# Editing a minibinder against an AbiJ-NTD4 domain protein

The target is an AbiJ-NTD4 domain-containing protein from an unclassified Bradyrhizobium.

Target sequence: MAEDMEQRKRLSFEQAEGIEPLPAQLQLREISPKLRAALWHLVHGHLIRARQHAEYSHDYIGKPWSTILKDEYVDRQHGMVDDFDDTAKNLIAQVRDIFERQNYTAIFGWLEFVIKHPSCPPNFAGEVEGTLRLCQAAYRVVDKKVICPIGSETEHATIVRAFADLASTQFNGARAHLRNASSHLTAGKC

Starting binder: SMSPEELAQLIEILRGFVDYGDERGLEIDEAARRFLAETGVQLTESQQLGFRYFPRYLEAVLAERQ

Structure prediction before any mutation:
Amino acid sequence: MAEDMEQRKRLSFEQAEGIEPLPAQLQLREISPKLRAALWHLVHGHLIRARQHAEYSHDYIGKPWSTILKDEYVDRQHGMVDDFDDTAKNLIAQVRDIFERQNYTAIFGWLEFVIKHPSCPPNFAGEVEGTLRLCQAAYRVVDKKVICPIGSETEHATIVRAFADLASTQFNGARAHLRNASSHLTAGKC
Amino acid sequence: SMSPEELAQLIEILRGFVDYGDERGLEIDEAARRFLAETGVQLTESQQLGFRYFPRYLEAVLAERQ
């Protein structure tokens, strides 16, 4: 009830007047065409701005996105670094393909990789969260670290606080580092 | 999504998980594997998803502190 009223406060004129239907709540593992387009619009804007501000040539994408995309190619795609084609046209086309054609695991795995990247633009995680919420995705960003299945704002706020509180009491004696190194816990492994 | 009761229960289960791993000096992934089997804790389907995501959150927190 209250959740529905707050969603209605953010409706287009046509939706508020009842001319267009309200966006449907998405299910687990679901990406709508609206969500795909909105996420690509967000990411595309970042890439175009980075291209426009590239230090040497607009044929390339500037930092931090050049670093992020190279690290994604090597660390997540397991590509050979000398095969990485860093031209702006290629990079934009490759990222577009993820959002246009690939499933929820590829999309959310990519977004989570970027969000966790040390060079991630500071507002990006919040922009992704806002997009997920506006499109009624069944996932939310938790504390700029992971994308989790979360169905409500109350659930989101509670999980964010609880995870942070529990992590403050972390595994103190067991931090022999990890044999590392594995991305096996990504959303794509579910 | 989880009901408020399911979520509150999951949070207590996660506290038990943290305590379990700390008491035994286990790495995060080993603790996650062993905790449910050794304690017999039952999770709803939604809680199972939440339980799987907390270890990943912990790993991200620890990586930031490096």

Every structure and binding outcome described here is computed rather than measured.

## The target surface from K145 to F171

The first variant edits the starting binder, our initial reference, with L14F and I28T. L14 packs against target F163 and L166, and I28 against target F171. The variant ranks far worse and has no reliable pose. A bulkier ring may crowd the first site, or polar threonine may weaken the second.

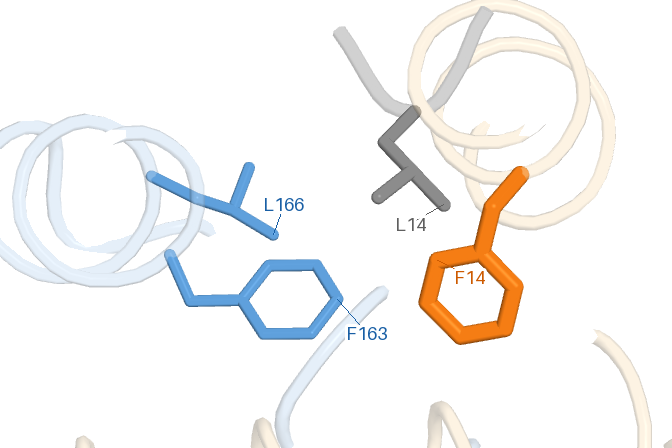
L14F beside target F163 and L166, with the old side chain gray, the new one orange and target residues blue. Dashes in these pictures mark polar contacts in a single prediction; the text goes by what most predictions agree on, which may be fewer bonds.

L62E puts a charge on the binder's helix 3, where leucine only grazes target Q170. Binding is predicted to weaken sharply, and placement becomes uncertain. So slight a contact does not explain the loss.

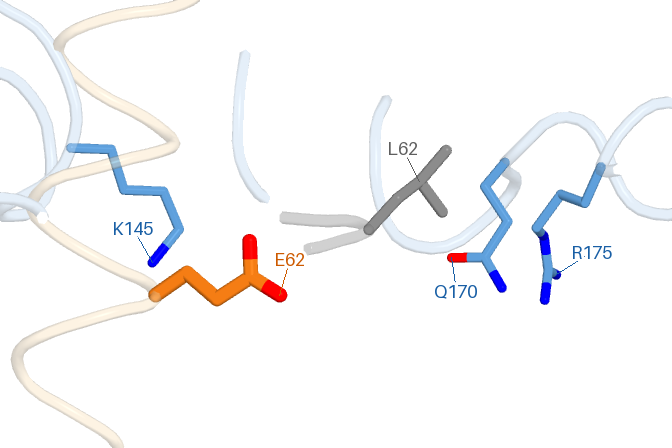
L62E overlaid on the reference pose, with target K145, Q170 and R175.

Next door, V61Y replaces a valine resting on target K145 and A167. This variant ranks better and becomes the reference. Tyrosine keeps both partners and reaches target S168 and F171, so its larger ring probably covers more surface. As the pose shifts, binder R65 meets F171, I28 leaves it, and D22 meets target A174.

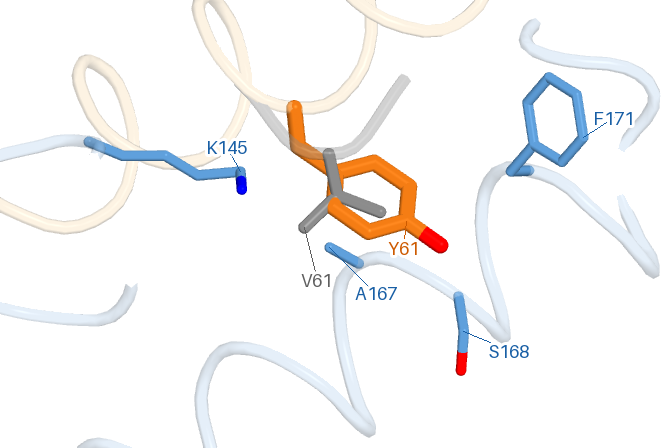
V61Y with target K145, A167, S168 and F171.

L14M and F54M change two binder residues that both lie against target F163 and L166. The pair is predicted to destabilize the complex severely, leaving no dependable pose. Methionine is hydrophobic but flexible, and may fit this patch less snugly.

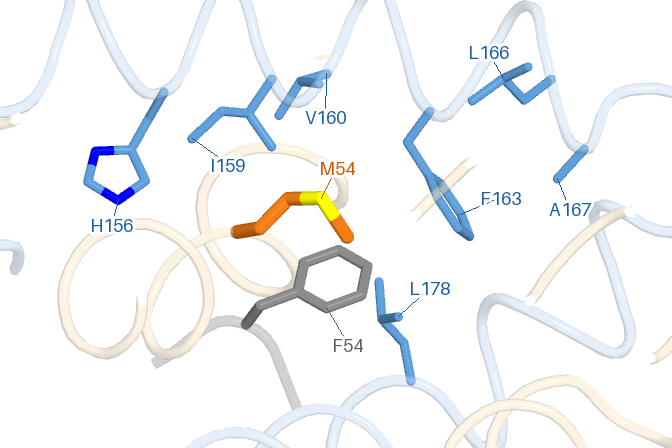
F54M among target residues including I159, F163, L166 and A167.

E59L removes a charge from a helix 3 position without a steady target contact. The variant ranks far worse, and the binder cannot be placed with confidence. The contacts offer no explanation.

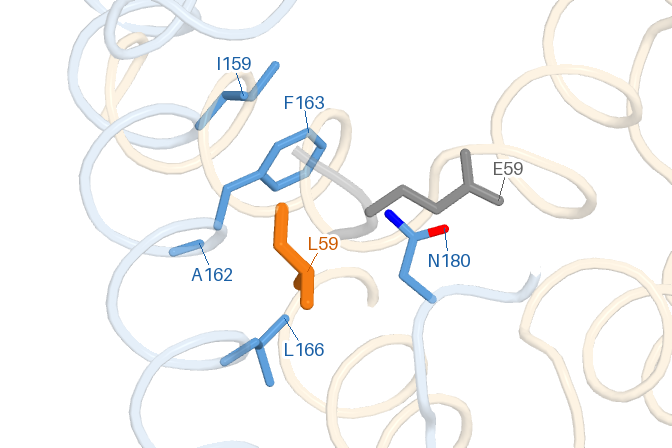
E59L overlaid on the reference pose, with target I159, A162, F163, L166 and N180.

L14I moves the branch point of the leucine touching target F163 and L166, while E59D shortens the noncontacting glutamate. Predicted binding diminishes greatly, with no clear pose. Isoleucine and aspartate both suit helices less well than the residues they replace, so either could be responsible.

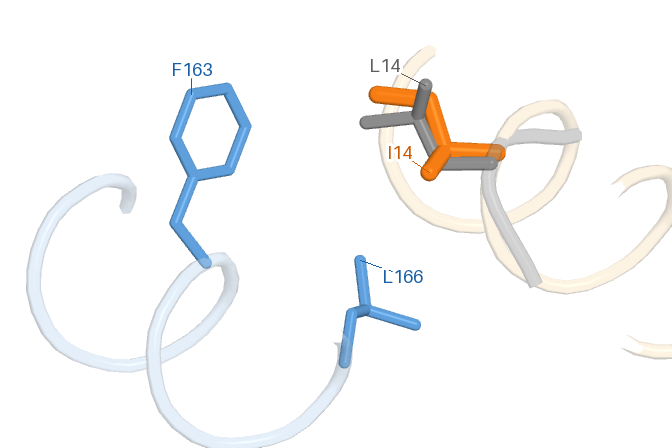
L14I with target F163 and L166.

M2S and Y57I come next. The backbone of M2 hydrogen-bonds to target E155. Y57 nestles among target V142, D143, K145, V146, F163, A164 and A167, and hydrogen-bonds to D143. This variant ranks far worse and yields no trustworthy pose. Y57I is the likelier cause, since serine retains a backbone whereas isoleucine lacks both ring and hydroxyl.

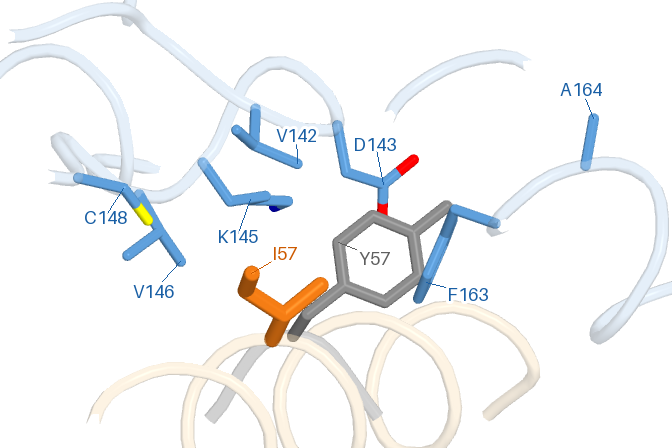
Y57I with target residues including V142, D143, K145, V146 and F163.

## The target loop around F171 and the patch beside P149

D22N neutralizes a helix 1 aspartate that lies against target A174. Predicted binding is essentially unchanged, so the reference stays. Asparagine merely brushes target T169, Q170 and N172, and binder Y61 loses F171, suggesting that nothing firm is gained.

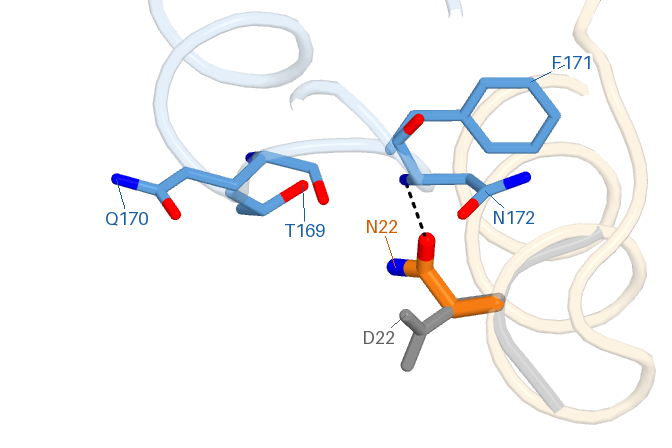
D22N with target T169, Q170, F171 and N172, the old binder overlaid on the new pose.

L62E returns, now in the Y61 background, where the leucine packs against target F171. Again it ranks far worse, without a convincing pose. Placing a charge against an aromatic ring could be costly, though that cannot explain the earlier result.

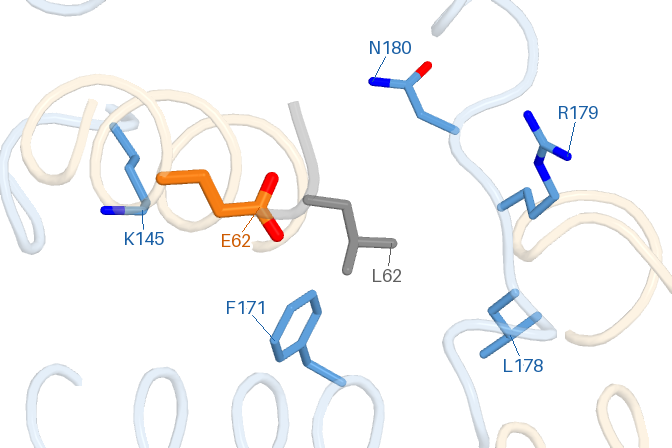
L62E overlaid on the reference pose, with target residues including F171, L178 and R179.

D22N is now combined with G50M. D22 touches target A174, and G50, on helix 3, scarcely reaches target F163. The pair is predicted to strengthen binding greatly, and both edits enter the reference.

M50 packs against target C148, P149, I150 and F163. N22 hydrogen-bonds to the target backbone at T169, Q170 and N172 and leans on F171. In the shifted pose, binder I28 and L58 take over from Y61 and R65 at F171. Since D22N alone made little difference, methionine filling a hydrophobic gap probably drives the gain, perhaps with help from N22.

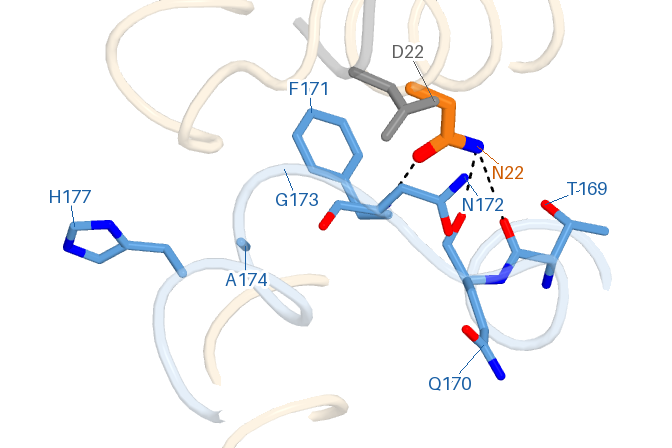
D22N beside the target stretch from T169 to A174, plus H177.

The following variant joins P55L to L62E. P55 has no steady target partner, and L62 now only skims target F171 and R175. It ranks better, and both edits are carried forward. Neither new residue holds a target contact, and M50 loses target C148 and I150, so the contacts do not explain the gain. Replacing proline may steady helix 3, but P55L is never tested alone. Evidently the effect of L62E depends on the surrounding sequence.

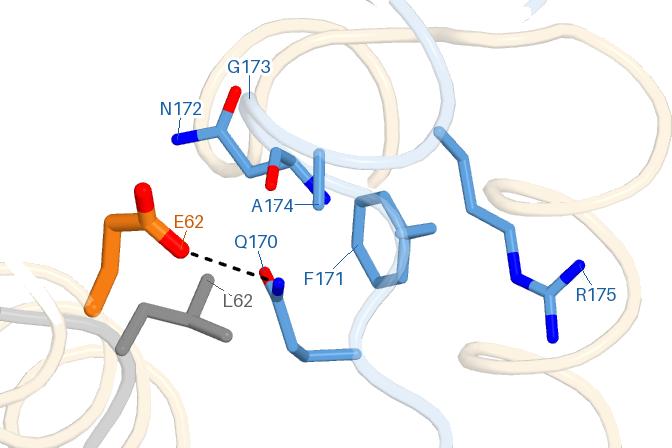
L62E beside target Q170 through R175.

M50I and Y53L alter neighbors on helix 3. M50 touches target P149, I159 and F163, while Y53 covers target I147, C148 and P149. Together they are predicted to diminish binding markedly. I50 loses I159 and L53 loses I147, although binder Y61 gains target S168. The shorter side chains probably leave this surface underfilled.

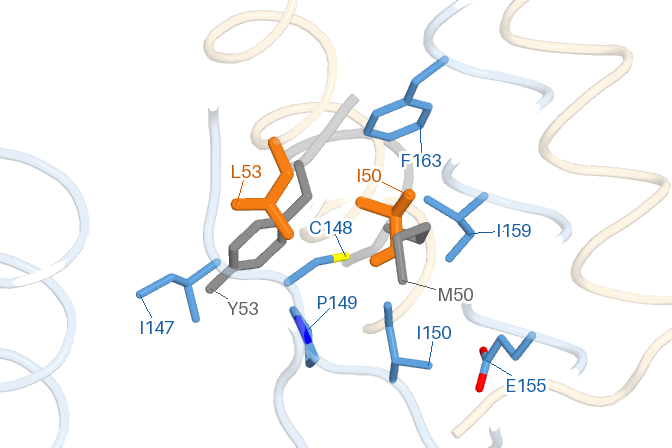
Y53L and M50I with target residues including I147, C148, P149, I159 and F163.

F17M replaces a helix 1 ring that rests on target F171. The variant ranks about level with the reference and is not kept. Methionine makes no lasting target contact, which suggests that this ring contributes little.

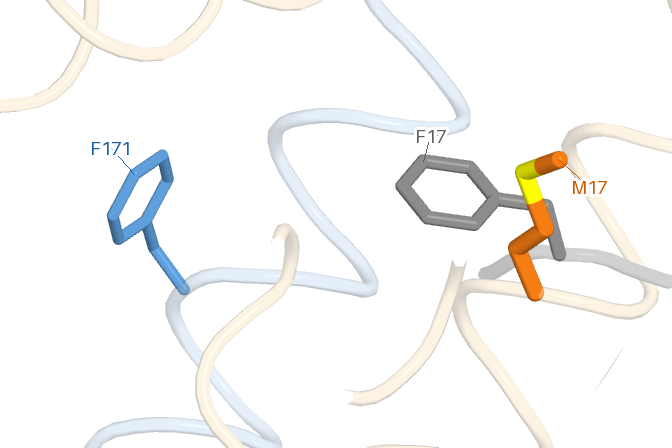
F17M with target F171.

## The target's I147 strand and F163 helix

M50G restores glycine in place of the methionine touching target P149, I159 and F163. Binding is predicted to weaken. Glycine retains only a faint contact with F163. This single edit shows that M50 contributes, probably through hydrophobic packing and perhaps by favoring the helix.

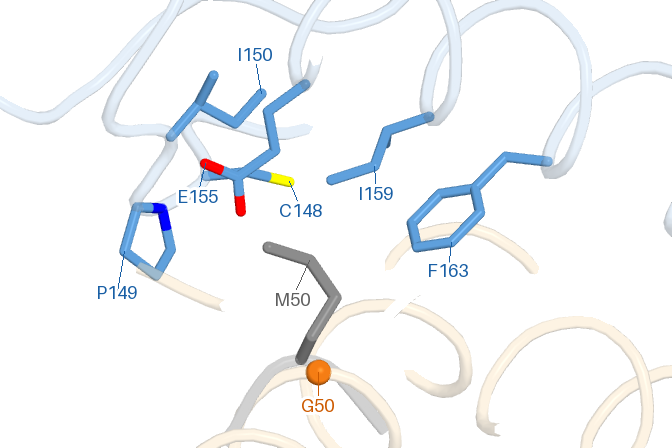
M50G with target residues including P149, I159 and F163.

F54E and R56L change a ring lying on target F163 and L166 and an arginine salt-bridged to target E112. The variant ranks far worse, with no well-defined pose. Burying a charge in a hydrophobic patch and removing an ion pair are both plausible causes.

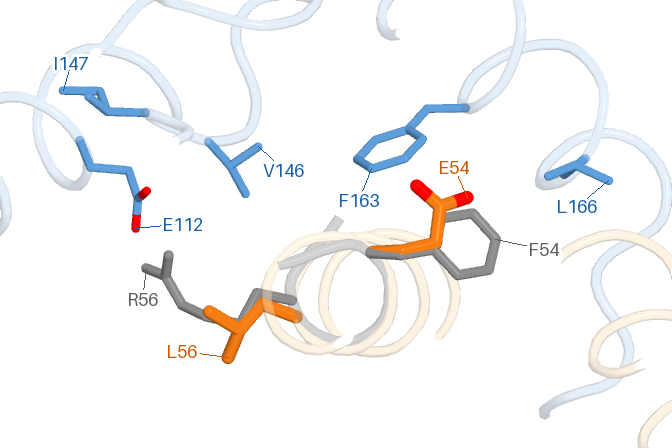
F54E and R56L overlaid on the reference pose, with target E112, V146, I147, F163 and L166.

Y53F removes the hydroxyl from the ring covering target I147, C148 and P149, while F54L shrinks the residue against target F163 and L166. The pair is predicted to destabilize the complex. Both residues keep their partners, so the cause is unclear, though looser packing or the missing hydroxyl may matter.

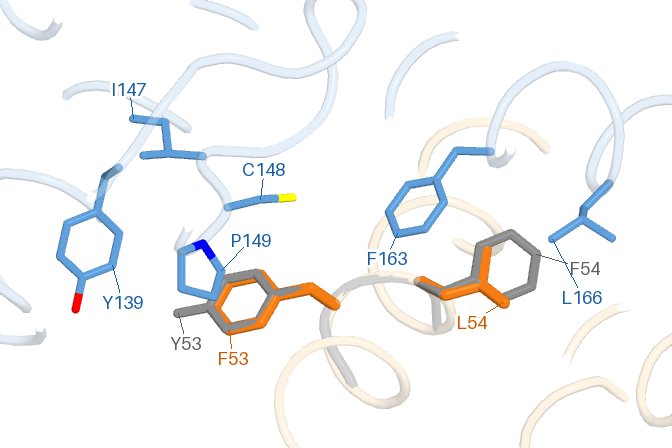
Y53F and F54L with target Y139, I147, C148, P149, F163 and L166.

I11F enlarges a residue touching target A162, and L58A trims one touching target A167 and F171. This variant ranks far worse. F11 adds target T158 and I159, and binder R56 and Y61 gain target V146 and S168, respectively. However, A58 has no steady partner, and binder L7 loses target E155. The new contacts apparently cannot offset a gap at position 58 or crowding at 11.

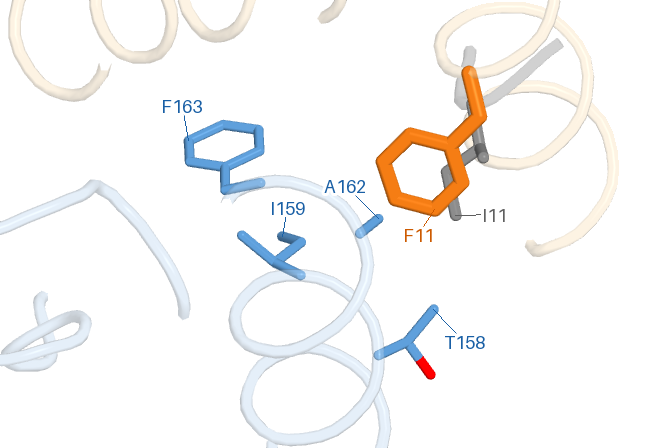
I11F with target T158, I159, A162 and F163.

## The assembled interface

The best design overall carries D22N, G50M, P55L, V61Y and L62E. It ranks far better than the start, and its interface is predicted with confidence.

Final binder: SMSPEELAQLIEILRGFVDYGNERGLEIDEAARRFLAETGVQLTESQQLMFRYFLRYLEAYEAERQ

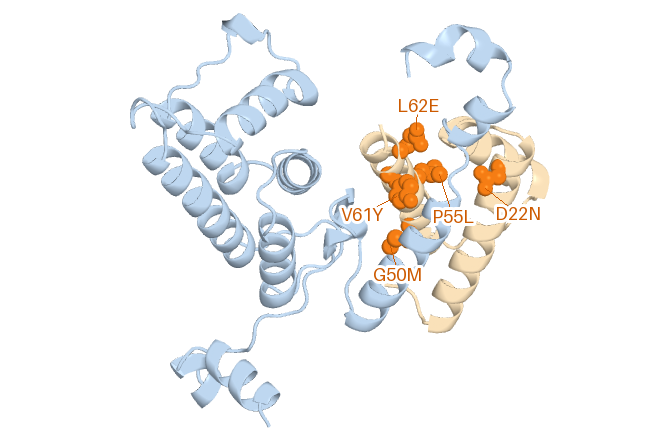
The final complex, with the target pale blue, the binder pale orange and side chains that differ from the start as orange spheres.

The predictions favor a binder whose helix 3 supplies large, mostly hydrophobic side chains. Single edits support methionine at 50, against target P149, I159 and F163, and tyrosine at 61, against target K145 and A167. Paired edits give less direct support for tyrosine at 53 along target I147 to P149, phenylalanine at 54 on target F163 and L166, and leucine at 58 on target A167 and F171. They also favor tyrosine at 57, which combines broad packing with a hydrogen bond to target D143.

On helix 1, the modelled interface uses aliphatic L7, I11 and L14 against the target helix from E155 to L166, while N22 hydrogen-bonds to the backbone of target T169. Binder R56 and E64 complement the charges of target E112 and K145, though neither is tested alone.

The predictions argue against shrinking the helix 3 contact residues, placing charge in the hydrophobic patch or replacing L14, although those losses mostly come from paired edits. Positions with little target contact also need care: E59 is best retained, and E62 is favored only alongside L55 in a binder already carrying N22 and M50.